# A nanobody against an ATP-cone domain

A phenylalanine sat in a loop near the start of the target chain, its aromatic ring beside a helical surface of leucines and polar side chains. This was the site presented to our nanobody by an ATP-cone domain-containing protein from Eubacteriales.

Target sequence: MIQVIQRDGEITDFTLTKISDAIMRAFLATDRRDGHDEADLLALRVTADFQERITEEGVLASDIQESVRRVLLQAGYEEAARAYIGG

Starting nanobody: QVQLVESGGGLVQAGGSLRLSCAASGSTVSTTITGWYRQAPGKQRELVATILPLGNTLYADSVKGRFTISRDNAKNTVYLQMNSLKPEDTAVYYCRHLVIRGGSLDSYWGQGTQVTVSS

Predicted starting complex, target first:
């Protein structure tokens, strides 16, 4: 089980759904209505983007957040990347 | 062109085990995101397990502790070991490769293999 090291030091379980839900919130904040399937695919791409930073202690929430922004920019979702709120 | 061929499905009693295989050509399992999905009658296709290029694995909550995804890079094949099978695991299981190409994510599907778990 991958663990997430939160900014306050709390350890939580990694779930793919948390990433896809956060991407969906950014899409909705920028008036995208048709992004559920895209958010799920992007969440997988995000996880691949930060995989090299996963250690036996887990992965930093800040690294996940950076990966989300990077992937959104790479995929052309500049407004969603700016609207993305980690966590 | 990418081709994915699933095998290993069948009929099994509850509590039993099956191992699914996904043999790939035209793409490389060590550099792609490979996932197993399943679709039960009347339901949407759902992600079951994923293996990332560096070997990290992810599982749906419904299968954690019972299913294990793995791969053999030399055979270009991804496996799903399914233990402690339940009737609710009955579905067609599909292999999916996700290939990152520049700014896009190309998705490829296999034909599916039927898994039936009897009570």
């Amino acid at each position: 089980m991958i663990q997430v090291i939160q900014r306050d030091g709390e350890i939580t379980d990694f779930t793919l759904t948390k990433i896809s839900d956060a991407i969906m919130r950014a899409f909705l904040a920028t008036d995208r209505r048709d992004g559920h399937d895209e958010a799920d695919l992007l969440a997988l791409r995000v996880t691949a983007d930060f995989q090299e930073r996963i250690t036996e202690e887990g992965v930093l929430a800040s690294d996940i957040q950076e990966s989300v922004r990077r992937v959104l920019l790479q995929a052309g979702y500049e407004e969603a990347a700016r609207a993305y709120i980690g966590g | 062109q990418v081709q994915l061929v699933e095998s290993g499905g069948g009929l099994v009693q509850a509590g039993g085990s099956l191992r699914l295989s996904c043999a790939a050509s035209g793409s490389t399992v060590s550099t792609t995101i490979t996932g197993w999905y399943r679709q039960a009658p009347g339901k949407q296709r759902e992600l079951v397990a994923t293996i990332l290029p560096l070997g990290n694995t992810l599982y749906a909550d419904s299968v954690k502790g019972r299913f294990t995804i793995s791969r053999d890079n030399a055979k270009n094949t991804v496996y799903l070991q399914m233990n402690s099978l339940k009737p609710e695991d009955t579905a067609v299981y599909y292999c999916r490769h996700l290939v990152i190409r520049g700014g896009s994510l190309d998705s490829y599907w296999g034909q599916g293999t039927q898994v039936t778990v009897s009570s």

All the structures and binding outcomes we will see were computed, and none was measured. Numbering runs sequentially along each chain, without an antibody scheme.

At the start, the nanobody's CDR2 lay against the target's Phe14 and the helix from Leu44 to Glu52, while CDR3 reached the target's Leu41 and Arg45. A script chose the mutations, and each variant was built on the running best and compared with it.

## N56F/L58F/I100D

N56F/L58F/I100D ranked higher than the start and became the running best. In CDR2, Asn56 had only grazed the target's Gln51 and Ile54, whereas Phe56 packed against both. Phe58 kept the old leucine's contact with target Phe14 and added Leu16, Leu44 and Thr47. In CDR3, Asp100 stayed marginal, and Gly103 lost its backbone hydrogen bond to target Arg45. The rings plausibly buried more nonpolar surface, though the three mutations shared the credit.

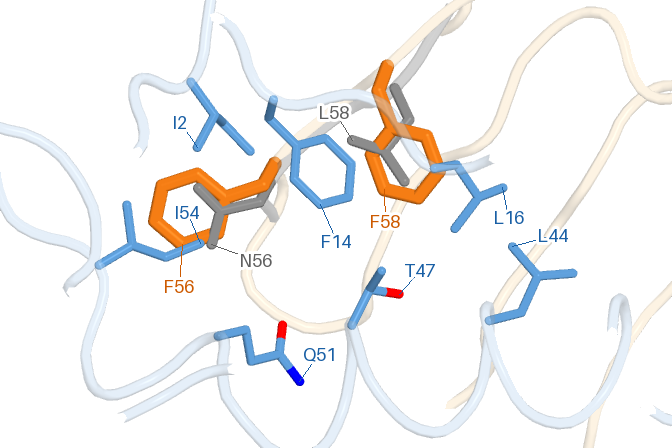
L58F and N56F, old side chains gray and new ones orange, with target residues including Phe14, Leu16, Gln51 and Ile54 in blue. The close-ups each come from a single predicted structure, whose polar contacts are dashed; the description keeps to bonds found in a majority of the models.

## L52Q/F58K

L52Q/F58K ranked lower, and we kept the running best. The nanobody took a different pose. Its Gln52 gave up leucine's packing on target Thr47 and Gln51, while Lys58 traded the Phe14 patch for a salt bridge with target Asp49. An exposed ion pair was probably poor compensation for nonpolar burial.

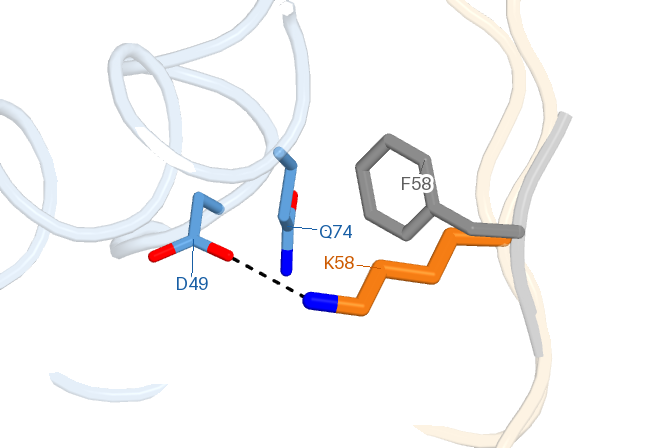
F58K with target Asp49 and Gln74, the old binder laid onto the new pose.

## F58Y/L98W/G103D

With F58Y/L98W/G103D, the design ranked far lower. No reliable pose emerged, so we could only reason from the old contacts. Tyrosine brought a hydroxyl toward the target's Phe14 patch, and tryptophan added bulk where CDR3's Leu98 had met target Leu41 and Leu44. Either might have disturbed the fit, as might losing the flexible glycine.

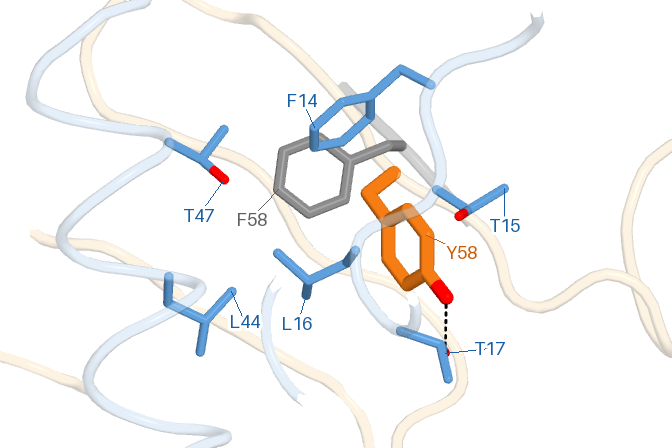
F58Y with target Phe14, Leu16, Leu44 and Thr47.

## L52V/F56G/G103S

L52V/F56G/G103S ranked far lower, too. The nanobody's Val52 still packed on target Thr47 and Gln51 and added Ala48, but neither Gly56 nor Ser103 held a steady contact. The pose shifted, bringing framework residues onto target His36 and Leu16. Removing the ring that had covered target Gln51 and Ile54 seemed the likeliest cost.

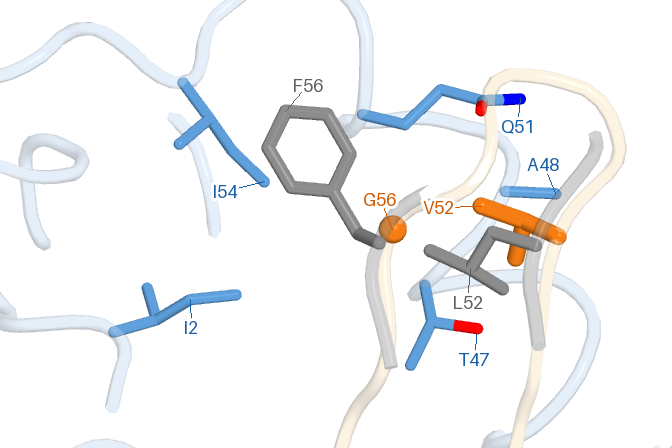
L52V and F56G with target Thr47, Ala48, Gln51 and Ile54.

## L52I/L54E/L98M

The L52I/L54E/L98M variant ranked far lower and could not be placed with confidence. The nanobody's Leu54 had packed on target Gln51 and Glu52, so glutamate there risked charge repulsion. The other two mutations kept their nonpolar character but reshaped side chains that had rested on the helix.

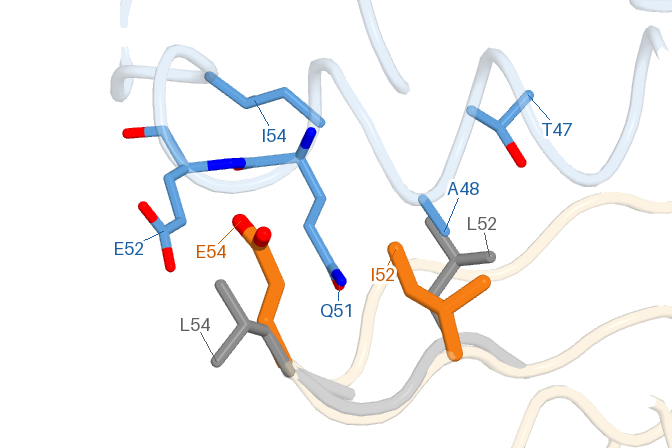
L52I and L54E with target Thr47, Gln51 and Glu52, the variant laid onto the earlier pose.

## T28I/F56N/L105E

T28I/F56N/L105E ranked far lower, with its pose uncertain. Thr28, in CDR1, had made no steady contact. The other mutations removed the ring from target Gln51 and Ile54 and put a charge where CDR3 had met target Leu41, probably sacrificing two nonpolar contacts together.

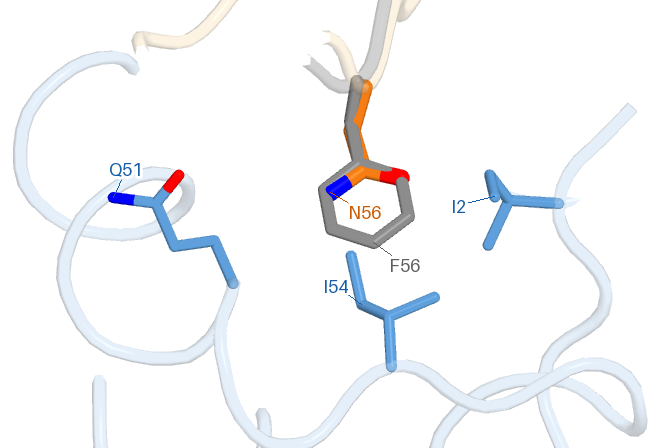
F56N with target Ile2, Gln51 and Ile54.

## L54Y/L105I

For L54Y/L105I, the design ranked far lower. The nanobody's Tyr54 preserved both the backbone hydrogen bond to target Gln51 and the packing on Gln51 and Glu52. Ile105 lay on target Arg45 instead of Leu41. Meanwhile, both CDR2 phenylalanines gained target Ile2, but Phe58 lost Leu16 and Leu44. These shifts did not readily explain so large a drop.

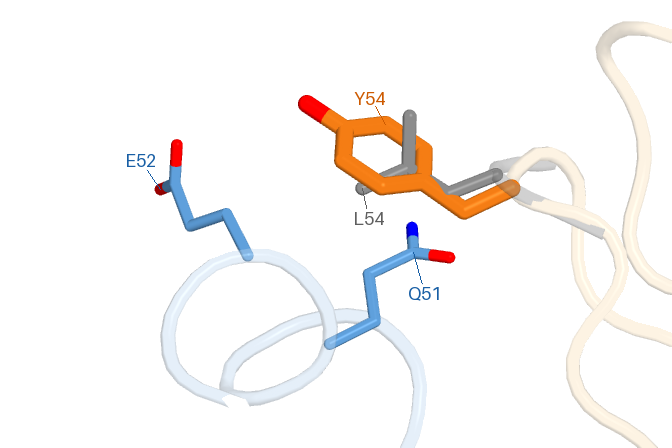
L54Y with target Gln51 and Glu52.

## T32V/G102Y/S107T

T32V/G102Y/S107T ranked higher, and all three mutations were carried forward. Only CDR3's Thr107 made a steady contact, packing on target Leu41 as serine had not. The nanobody's Ile33 also gained target Leu44, while Leu98 lost Leu41. Threonine's extra methyl may have helped, but indirect effects of Val32 or Tyr102 remained possible.

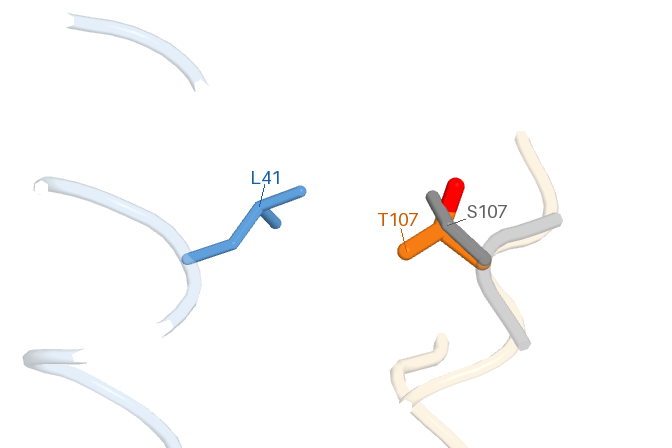
S107T with target Leu41.

## L52G/P53S/T57L

L52G/P53S/T57L ranked far lower than the new running best, and no dependable pose was found. The nanobody's Leu52 and Pro53 had both rested on target Gln51, while Thr57 had just brushed Ile2. Adding a glycine and removing a proline probably loosened CDR2 as well as stripping its packing.

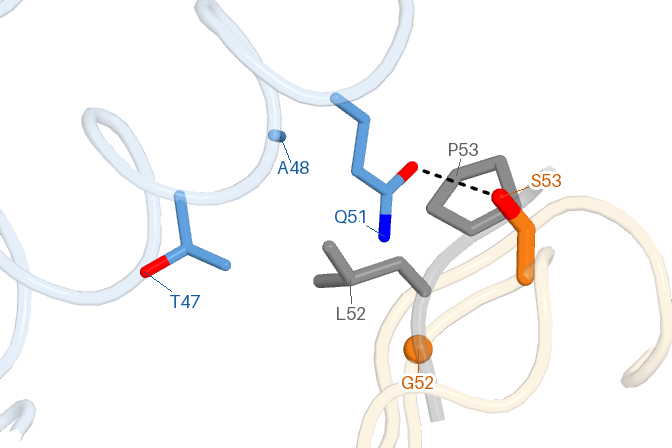
L52G and P53S with target Thr47, Ala48 and Gln51.

## F58L/S104D

After F58L/S104D, the design ranked lower. The nanobody's Leu58 held target Phe14 and Thr47 but no longer reached Leu16 or Leu44. Asp104, like the serine, hardly met target Arg45 and formed no salt bridge. Here we had a fairly clear suggestion that the patch preferred a broad ring.

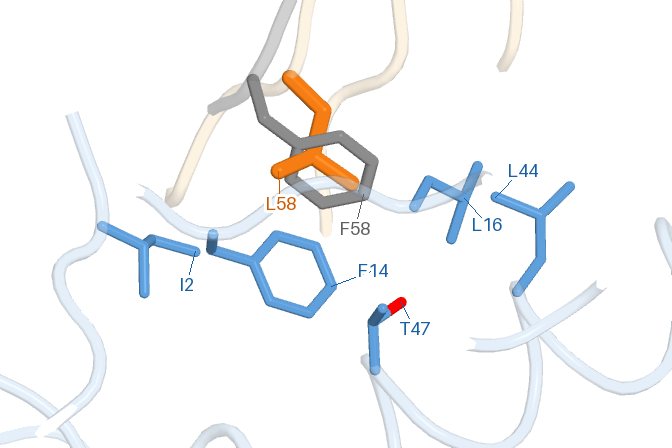
F58L with target Phe14, Leu16, Leu44 and Thr47.

## I33V/L52V

I33V/L52V ranked higher and took over as the running best. CDR1's Val33 kept target Leu44 and released Ala48, which Val52 picked up alongside Thr47 and Gln51. The pose shifted, and framework Leu47 gained target Leu16 and Asp40, with a backbone hydrogen bond to the latter. Some packing went: the nanobody's Pro53, Phe58 and Leu105 lost target Gln51, Leu44 and Leu41, respectively.

Smaller side chains may have let the nanobody settle into a better fit. We had already seen L52V rank far lower alongside F56G/G103S, so its neighbours evidently mattered.

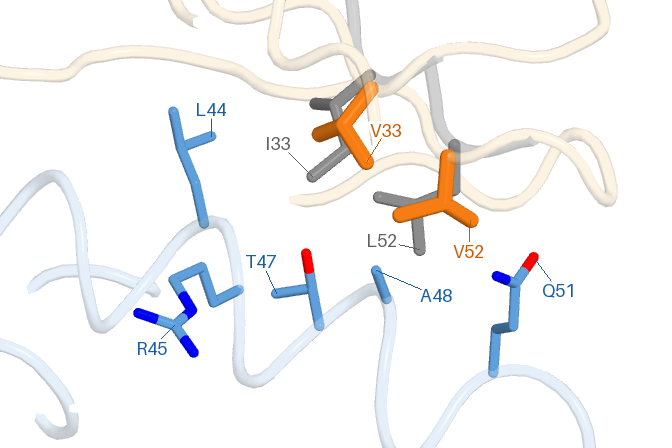
L52V and I33V with target Leu44, Thr47, Ala48 and Gln51.

## P53I/F58Y/R96S

P53I/F58Y/R96S ranked far lower, without a trustworthy pose. In the running best, Phe58 now lay among the target's Ile2, Phe14, Leu16, Thr47, Phe50 and Ile54, a mostly nonpolar setting unlikely to satisfy a hydroxyl. The variant also removed CDR2's proline and the arginine that had packed on target Leu41.

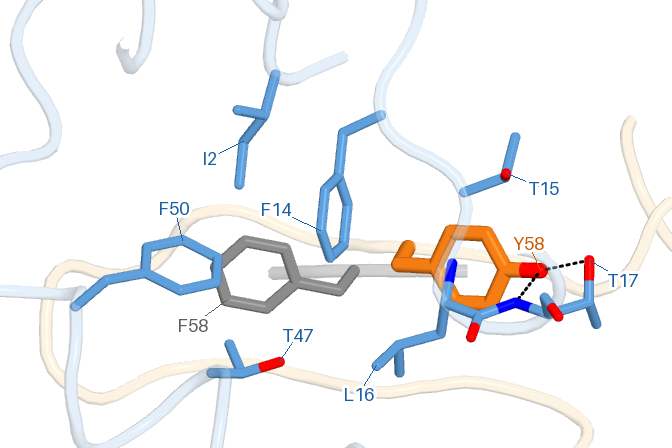
F58Y with target Ile2, Phe14, Leu16 and Phe50.

## F58I/Y59G/L105F

The F58I/Y59G/L105F variant ranked lower. The nanobody's Ile58 retained much of the patch and added target Thr15, but missed Phe50 and Ile54. Gly59 kept the backbone-to-backbone hydrogen bond with target Leu16, which needed no side chain, and Phe105 stayed on target Arg45. Poorer filling of the patch was one reasonable explanation.

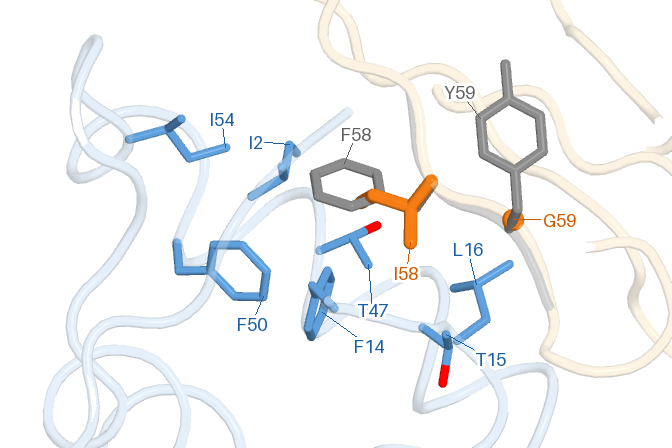
F58I and Y59G with target Phe14, Leu16, Phe50 and Ile54.

## T50Q/V52H/F56V

T50Q/V52H/F56V ranked far lower and left the pose unresolved. The nanobody's Thr50 and Val52 had fitted against target Leu16 and the helix around Thr47, where larger polar side chains probably lacked room. Val56 also offered less surface to target Gln51 and Ile54.

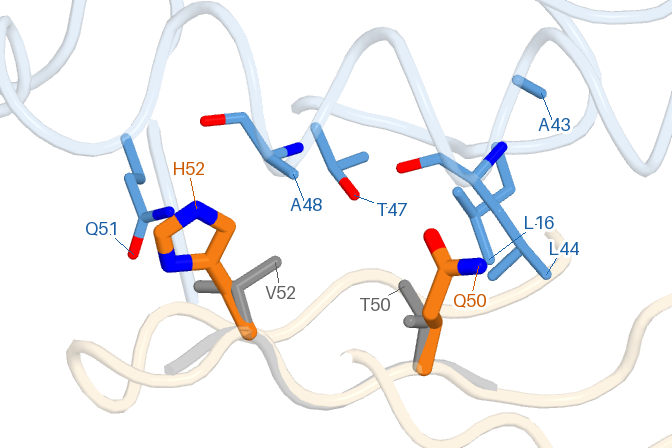
V52H and T50Q with target Leu16, Leu44, Thr47 and Ala48, the variant laid onto the earlier pose.

## F56L/Y59V/L105M

With F56L/Y59V/L105M, the design again ranked far lower. Leu56 still packed on target Gln51 and Ile54, and Met105 on Arg45. Val59, however, lost the backbone hydrogen bond to target Leu16, and framework Asp61 and Lys64 lost packing on target Thr17 and Thr15. Since glycine had kept that bond, valine's branching may have distorted the local backbone.

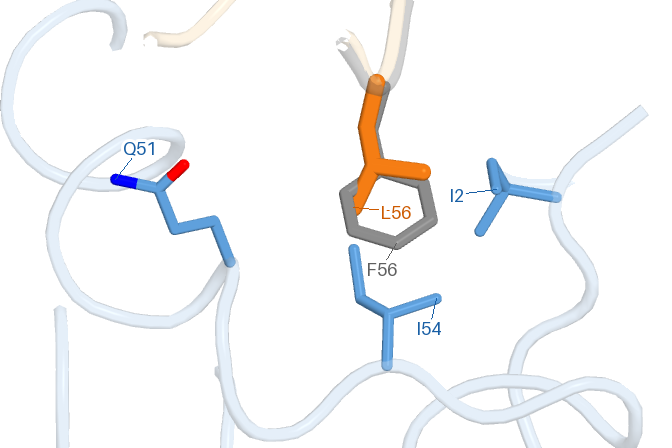
F56L with target Ile2, Gln51 and Ile54.

## F56I/Y59I/L98T

F56I/Y59I/L98T ranked far lower, and its placement was unreliable. It again removed the ring at nanobody position 56 and put a β-branched residue at 59. Thr98 also offered less nonpolar surface to target Leu41 and Leu44. We could not separate these possible costs.

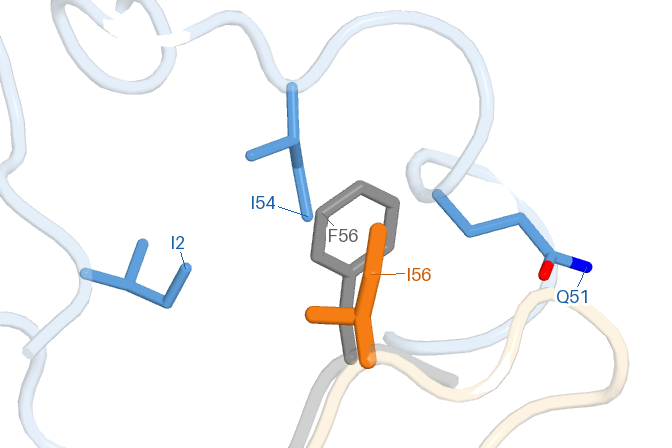
F56I with target Ile2, Gln51 and Ile54.

## V33Y/F56H/L98Y

V33Y/F56H/L98Y likewise ranked far lower, with no convincing pose. The nanobody's Val33 and Leu98 had both touched target Leu44, so two tyrosines may have crowded that spot. His56 offered target Ile54 a smaller, more polar ring.

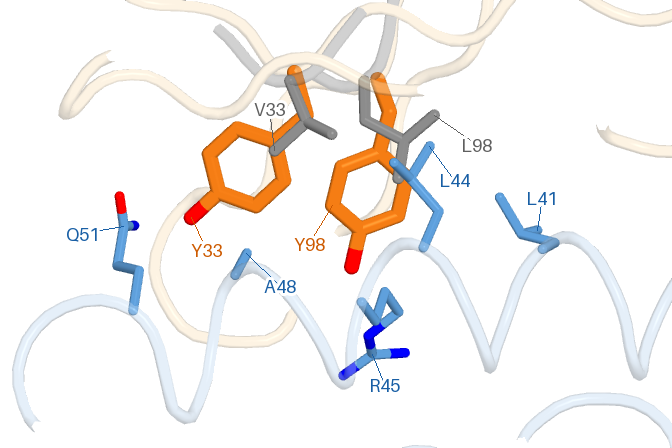
L98Y and V33Y with target Leu41, Leu44, Arg45 and Ala48.

## V52L/F58Y

V52L/F58Y ranked far lower. The nanobody's Leu52 lost target Ala48, and Tyr58 packed only on target Phe14 and Leu16. Pro53 and Gly103 regained earlier contacts, but Val33 left target Leu44 and framework Leu47 left Asp40. The added bulk appeared to undo the seating reached with the two valines.

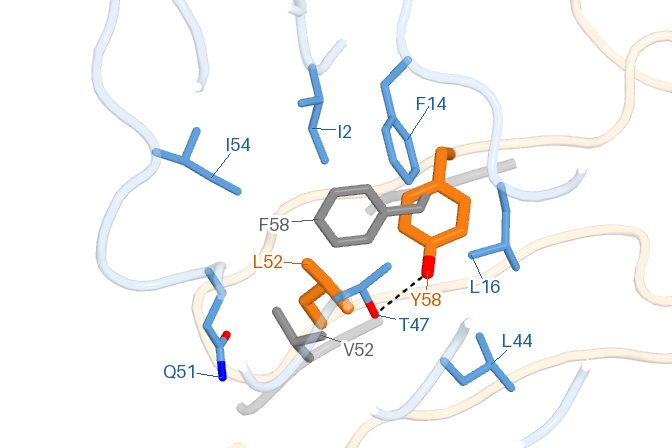
F58Y and V52L with target Phe14, Leu16, Thr47 and Gln51.

## What the target wanted

The overall best carried T32V/I33V/L52V/N56F/L58F/I100D/G102Y/S107T. It ranked far higher than the start, with a confidently predicted interface.

Final nanobody: QVQLVESGGGLVQAGGSLRLSCAASGSTVSTVVTGWYRQAPGKQRELVATIVPLGFTFYADSVKGRFTISRDNAKNTVYLQMNSLKPEDTAVYYCRHLVDRYGSLDTYWGQGTQVTVSS

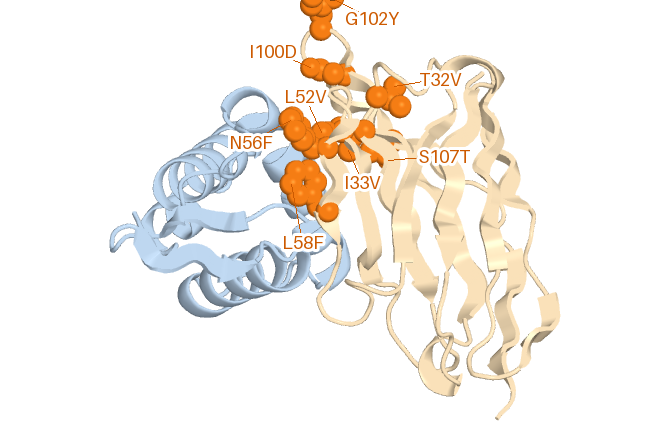
The final complex, target pale blue and nanobody pale orange, with side chains that differ from the start as orange spheres.

The predictions favored an interface carried by CDR2, with Phe58 in the nonpolar patch around target Phe14, Leu16 and Phe50, and Phe56 over target Gln51 and Ile54. Every variant that replaced either ring ranked lower, though always with other mutations present.

Along the target's helix, they favored compact side chains at nanobody positions 33, 50 and 52, with leucines retained at 54, 98 and 105 and Arg96 against target Leu41. The nanobody's Leu47, Leu54, Tyr59 and Asp61 added hydrogen bonds involving backbone, to target Asp40, Gln51, Leu16 and Thr17, respectively, and its Lys64 formed a salt bridge with target Asp13.

On the nanobody, the predictions argued against a hydroxyl or charge at 58, β-branching at 59, a floppier CDR2, an acid facing target Glu52, and bulky residues crowding target Leu44.